Mutating a nanobody against a bacterial OsmC family peroxiredoxin

The target was a bacterial OsmC family peroxiredoxin: MEVKMKIFKIKETLVEDGIALADARDLKVISDVRDDGTHPYGFSPAEIIGNALGSCLLINAQRIAKKMRMNFSDLSVDLQVYRQEDPPKVVKIEYTIHIKTDGSEEQLEKLFDYTSKYSTTYNTLKDSVEIVGKIQKN

The starting nanobody, numbered sequentially rather than by an antibody scheme, was: QVKLEESGGGLVQAGGSLRLSCAASGSSISTYDVGWFRQAPGKEREFVADITAEDGRAYYADSVKGRFTIYRDNYKNTVYLQMNSLKPEDTAVYYCNAVNYLTDLDYWGQGTQVTVSS

In silico complex, binder last:
Amino acid sequence: MEVKMKIFKIKETLVEDGIALADARDLKVISDVRDDGTHPYGFSPAEIIGNALGSCLLINAQRIAKKMRMNFSDLSVDLQVYRQEDPPKVVKIEYTIHIKTDGSEEQLEKLFDYTSKYSTTYNTLKDSVEIVGKIQKN
Amino acid sequence: QVKLEESGGGLVQAGGSLRLSCAASGSSISTYDVGWFRQAPGKEREFVADITAEDGRAYYADSVKGRFTIYRDNYKNTVYLQMNSLKPEDTAVYYCNAVNYLTDLDYWGQGTQVTVSS
Repeated sequence: MEVKMKIFKIKETLVEDGIALADARDLKVISDVRDDGTHPYGFSPAEIIGNALGSCLLINAQRIAKKMRMNFSDLSVDLQVYRQEDPPKVVKIEYTIHIKTDGSEEQLEKLFDYTSKYSTTYNTLKDSVEIVGKIQKN
Repeated sequence: QVKLEESGGGLVQAGGSLRLSCAASGSSISTYDVGWFRQAPGKEREFVADITAEDGRAYYADSVKGRFTIYRDNYKNTVYLQMNSLKPEDTAVYYCNAVNYLTDLDYWGQGTQVTVSS
């Protein structure tokens, strides 16, 4: 049996100076890459990398917590994305997951470990970007 | 694909011990995290203990930590829960659960009754 692959198709178009429009499945996202260092109309590419990791962590935290039969609410993540200029690269991402739960400290520790372990975006980035995370009970 | 059968329940005096077994058939349990949950009458099912597939790390509910020990024997395709210093509050039906978090496969046994008399 062959390895199963899912293919995501995206069209990206430069629609204005410094503005790109992504199109996938009739959904649209704006990227703002102005040279003047401002981004009034959309996320910069570095912010999109952070958004991809953050949303992947949250979706995995929810899925894993449900499978662990943990009661939880108020699930969120704060991220800081560190970009160096030379060579141009995201070099570090720090994140903190926030969760309200009556789960034990050991359940929280497992949830934290498994959230990153089973995250597609985390596994994609971890060998190129230093990622330092923690989880906090609200 | 995986079938789980719990055993080892019964009636025991407070302070006593029991060992529950979760025997798997159909396929190997070695790629599954295996845990124990319990449900007392009129209460919701609650987490007791869990042992990971990869590194065999154990996790416990606060109410059982220090009294219960979970361990795995992949040769026998079985996970055990050693329950010491049992209390009447431990009285419940105990369920074995096997989860593969990569594939999201989730299996439950039928449960075994544990009754702790005072």

All the structures and outcomes here were predicted, not measured, and real binding may differ.

The first round made Y59L/D104E in the binder. Y59, in CDR2, lay against the target's E106, E109 and K110, while D104, in CDR3, only grazed the target's R63 and K67. The pair was predicted to favor complex formation and became the running best. L59 rested on target E106, Q107 and K110. E104 packed against target R63, formed a salt bridge with it and made a backbone hydrogen bond to K67. Elsewhere, binder R57 lost its bridge to target E109, and binder K65 its packing against target E106. Glutamate's extra reach may have helped, but this round could not separate the two mutations.

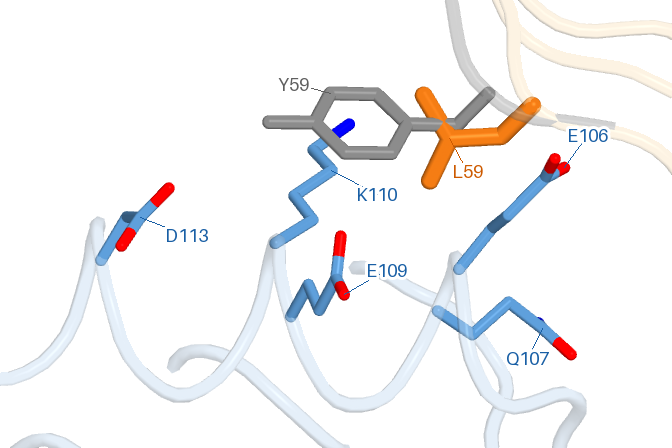
Y59L, with the old side chain in gray, the new one in orange, and target E106, Q107, E109, K110 and D113 in blue. Throughout, dashed lines are the polar contacts of just the one model drawn; the text counts only contacts that most of the models share.

Round two tried A58T, at a CDR2 alanine that just brushed the target's E106. The modelled binder was likely far looser than the running best. It could not be placed reliably on the target, so there were no new contacts to inspect. The old contact explained little, though a branched threonine may have crowded the binder's own structure.

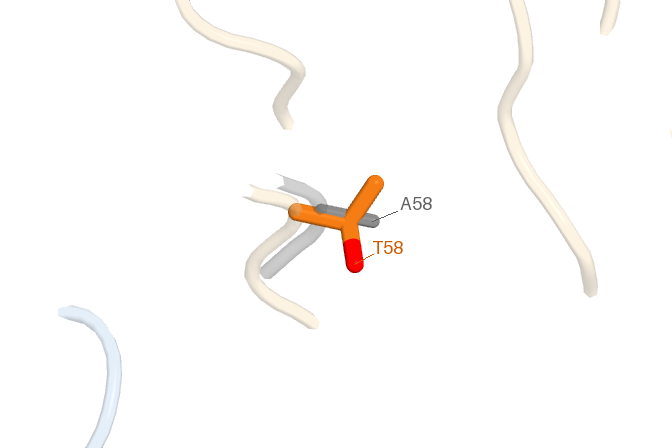
A58T laid onto the earlier pose, with no target residue near enough to draw.

Round three brought R57H/E104W. R57, in CDR2, formed a salt bridge with target D113, and E104 held target R63 and K67. The predicted verdict was much worse, and no convincing complex emerged. Mostly neutral histidine and bulky tryptophan probably each gave up a charge pair, although their shares of the loss were unknown.

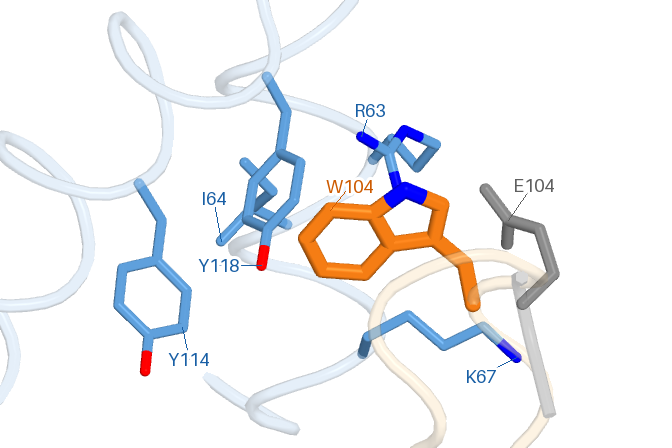
E104W on the earlier pose, beside target R63, I64, K67, Y114 and Y118.

Round four, E104D, kept L59 but returned the glutamate that bridged to target R63 to the original aspartate. This binder was expected to hold the target far more loosely, and its position was uncertain. The charge was unchanged, so length seemed to matter: aspartate is one methylene shorter and had scarcely reached R63 at the start. That suggested the first round's gain depended on E104.

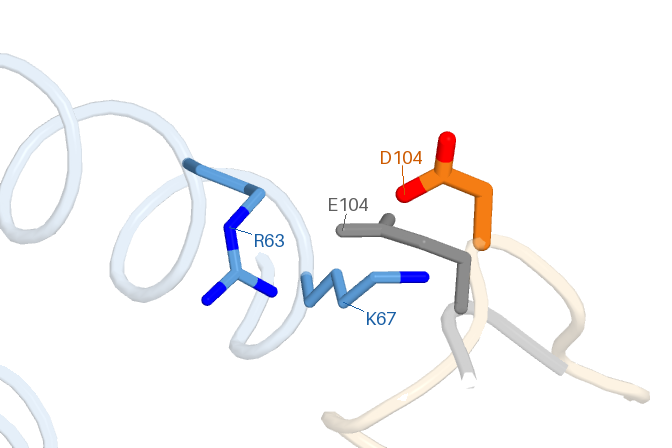
E104D, with target R63 and K67.

Round five made R57P, changing only the arginine paired with target D113. With this mutation, recognition of the target was predicted to deteriorate sharply, and no dependable binding mode appeared. Proline can distort a backbone, but the simplest reading, which also fitted the earlier histidine, was that this position needed a long, positive side chain.

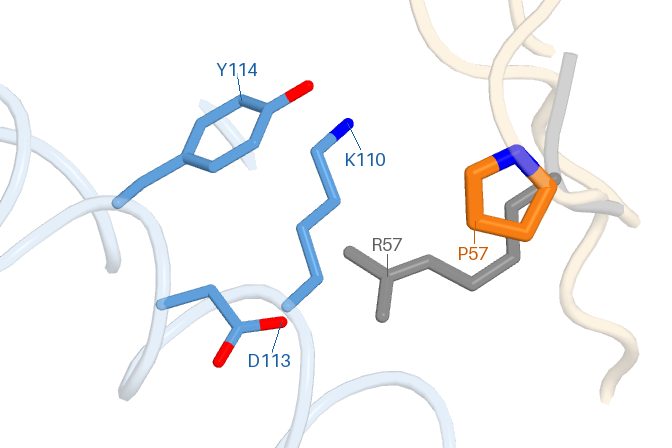
R57P on the earlier pose, near target K110, D113 and Y114.

Round six turned to CDR3 with Y101L. The tyrosine nestled among the target's I64, K67, M68, K110, Y114 and Y118, with a backbone hydrogen bond to R63. Leucine was computed to strongly disfavor complex formation, leaving no trustworthy interface. Although hydrophobic, it probably could not span these helical surfaces as a broad aromatic ring did.

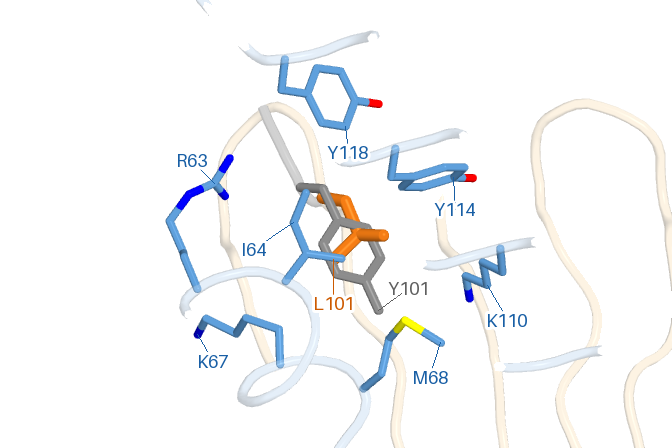
Y101L among target R63, I64, K67, M68, K110, Y114 and Y118.

Round seven tried Y101Q at the same closely surrounded tyrosine. The binder came out much looser than the running best in the prediction, with its placement unresolved. Glutamine could offer hydrogen bonds, but presumably too little nonpolar surface for target I64, M68 and the two tyrosines.

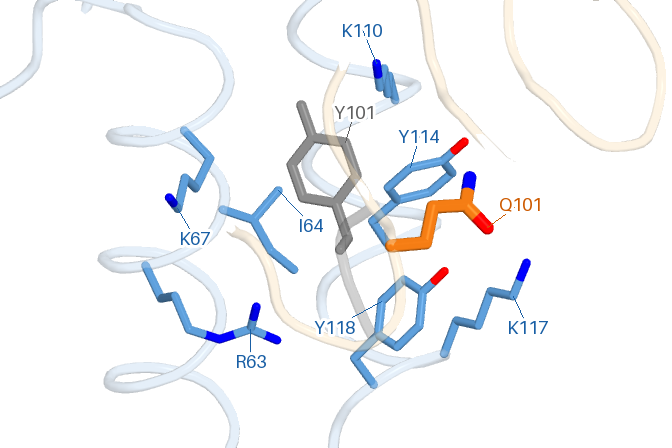
Y101Q on the earlier pose, among target R63, I64, K67, K110, Y114, K117 and Y118.

Round eight, Y101D, put an acid in place of the ring that lay against target K67 and K110. The computed call was far worse, again without a credible complex. Nearby lysines might seem to invite aspartate, but it would probably have left a gap and put a charge against hydrophobic neighbors. All three replacements pointed to the ring's size and shape.

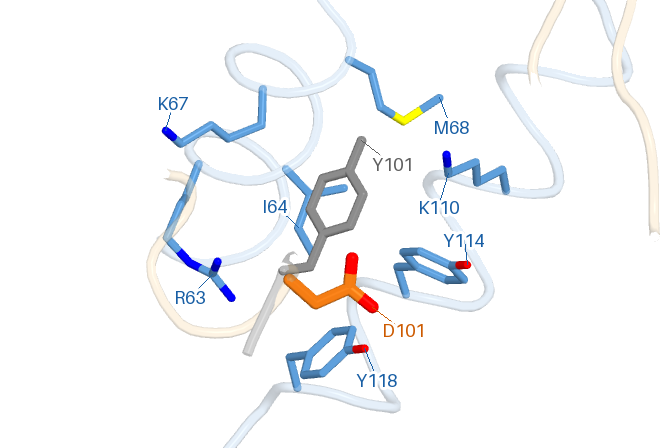
Y101D on the earlier pose, among target R63, I64, K67, M68, K110, Y114 and Y118.

Round nine was T52I, at a CDR2 threonine that leaned on target K110 in the running best. This variant was predicted to bind much more loosely, and its contacts could not be established. Isoleucine is larger and lacks the hydroxyl, so it may have disturbed the polar cluster around that lysine.

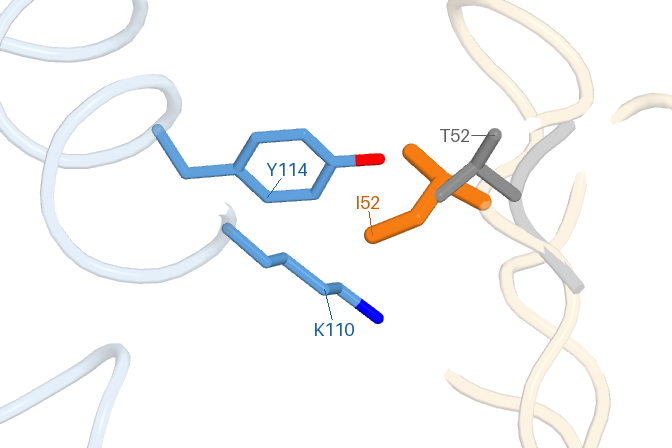
T52I on the earlier pose, beside target K110 and Y114.

Round ten combined D33Y/Y101D. D33, in CDR1, formed a salt bridge with target K110 and both hydrogen bonded to and packed against target Y114. Y101 touched those same residues within its wider patch. With both changes, recognition was expected to fall steeply, and no reliable arrangement was found. Y101D had done as much alone, so the round showed only that a tyrosine at 33 did not rescue it.

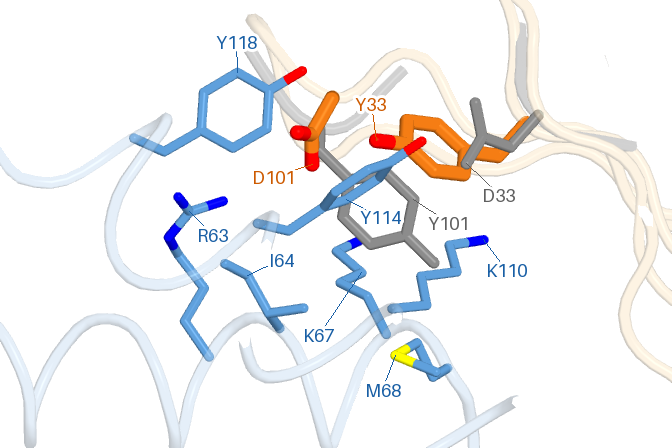
D33Y/Y101D on the earlier pose, with target R63, I64, K67, M68, K110, Y114 and Y118.

Round eleven made D50E, lengthening a CDR2 acid that also bridged to target K110. The mutation was predicted to weigh heavily against complex formation, and the binder had no clear placement. The same substitution had suited position 104, but here aspartate already reached its partner, so extra length probably pushed the carboxylate out of line.

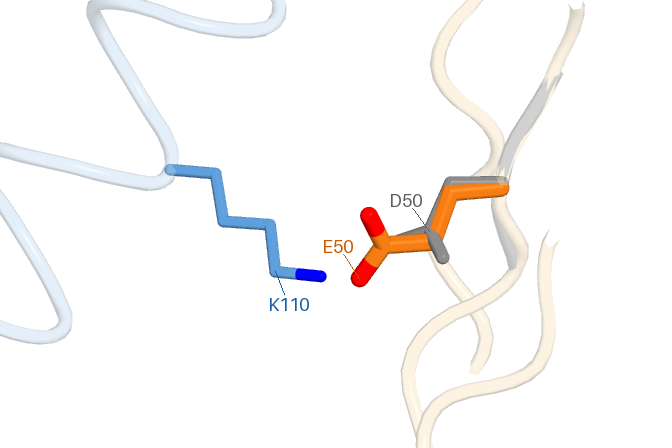
D50E on the earlier pose, next to target K110.

Round twelve tried L105P, at a CDR3 leucine with no consistent target contact. The modelled binder was likely far tighter than the running best and took its place, now carrying Y59L/D104E/L105P. Proline made no lasting contact either, but its neighbors changed theirs. Binder Y101 gained a hydrogen bond to target K110, and binder T103 a backbone hydrogen bond to target K67. E104 gave up its packing and salt bridge with target R63 and bridged to K67 instead. Because proline restricts the backbone, it may have held the loop in a shape that fitted the target better.

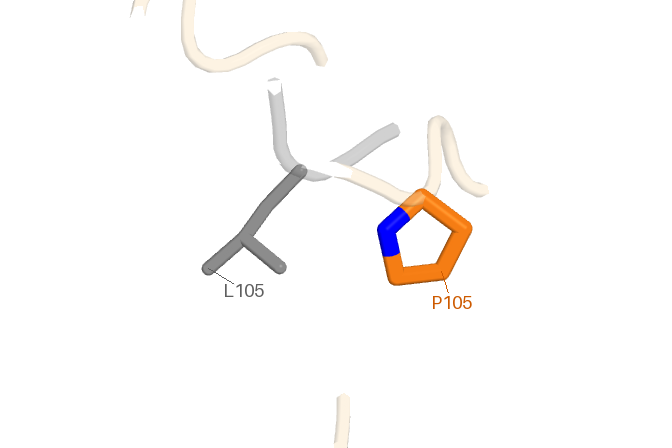
L105P, with no target residue near enough to draw.

Round thirteen made D33W on this new background, replacing the aspartate that engaged target K110 and Y114. The prediction was much worse, with no well-defined complex. Tryptophan could not keep the salt bridge, and its bulk may have crowded the site.

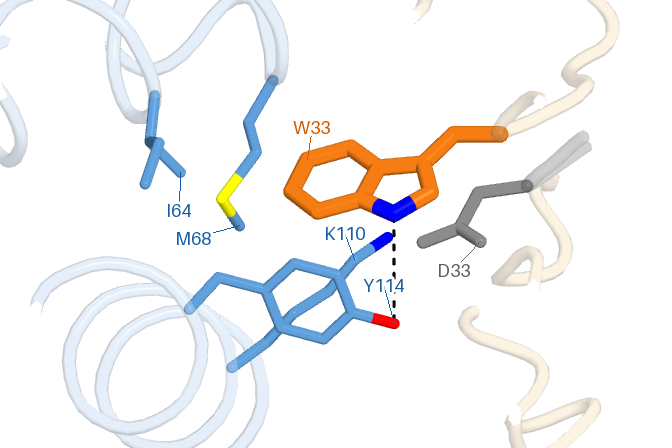
D33W, with target I64, M68, K110 and Y114.

Round fourteen was N100E, at a CDR3 asparagine that only skimmed target K67. Here the computed binding was far looser. The glutamate still hardly met K67, and binder D106 lost its packing against target R69. Those small changes did not explain so large a drop. Perhaps another acid near E104 and D106 unsettled the loop.

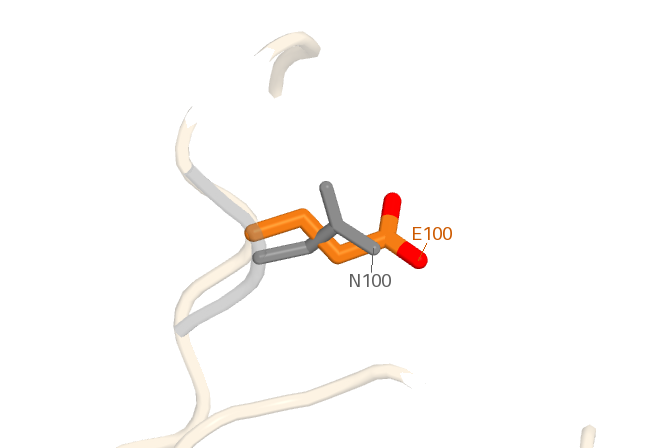
N100E, with no target residue close enough to show.

Round fifteen paired D33G/L59D. D33 held target K110 and Y114, while L59 rested against target E106 and K110. With these mutations, recognition was predicted to deteriorate greatly, and the binder could not be positioned with confidence. Glycine removed a partner for K110, and aspartate at 59 may have repelled E106, but neither was tested alone.

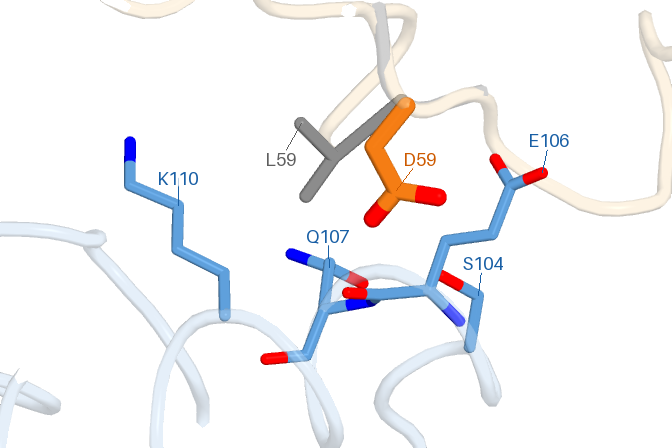
L59D on the earlier pose, near target S104, E106, Q107 and K110.

The best design overall was therefore Y59L/D104E/L105P, predicted to be far better than the start and to have a confidently modelled interface. Its sequence was: QVKLEESGGGLVQAGGSLRLSCAASGSSISTYDVGWFRQAPGKEREFVADITAEDGRALYADSVKGRFTIYRDNYKNTVYLQMNSLKPEDTAVYYCNAVNYLTEPDYWGQGTQVTVSS

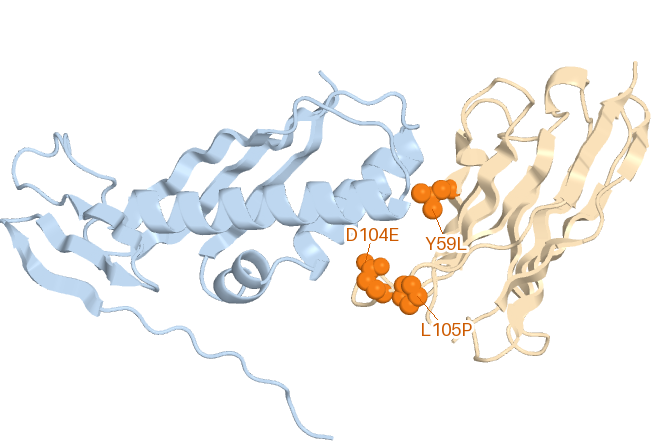
The whole final complex, with the target in pale blue, the binder in pale orange, and the changed side chains L59, E104 and P105 as orange spheres.

What, then, did this target want from a binder? The predictions favored a tyrosine at binder position 101, filling the patch formed by target I64, M68, Y114, Y118 and the neighboring lysines. Around it they favored matched charges of suitable length: short aspartates at 33 and 50 for target K110, arginine at 57 for target D113, and the longer glutamate at 104 for target R63 or K67. Proline at 105 appeared to help by shaping CDR3, while leucine at 59 supplied packing without a demonstrated benefit of its own. Binder E54, K65 and D106 made further salt bridges, and framework F37, F47 and W108 added packing, but none of these was varied.

The predictions argued against trading the ring at 101 for something smaller, removing or resizing the tested charge partners, enlarging T52 or A58, and adding an acid at 100. Even positions with little or no target contact shifted the predicted outcome greatly, in either direction.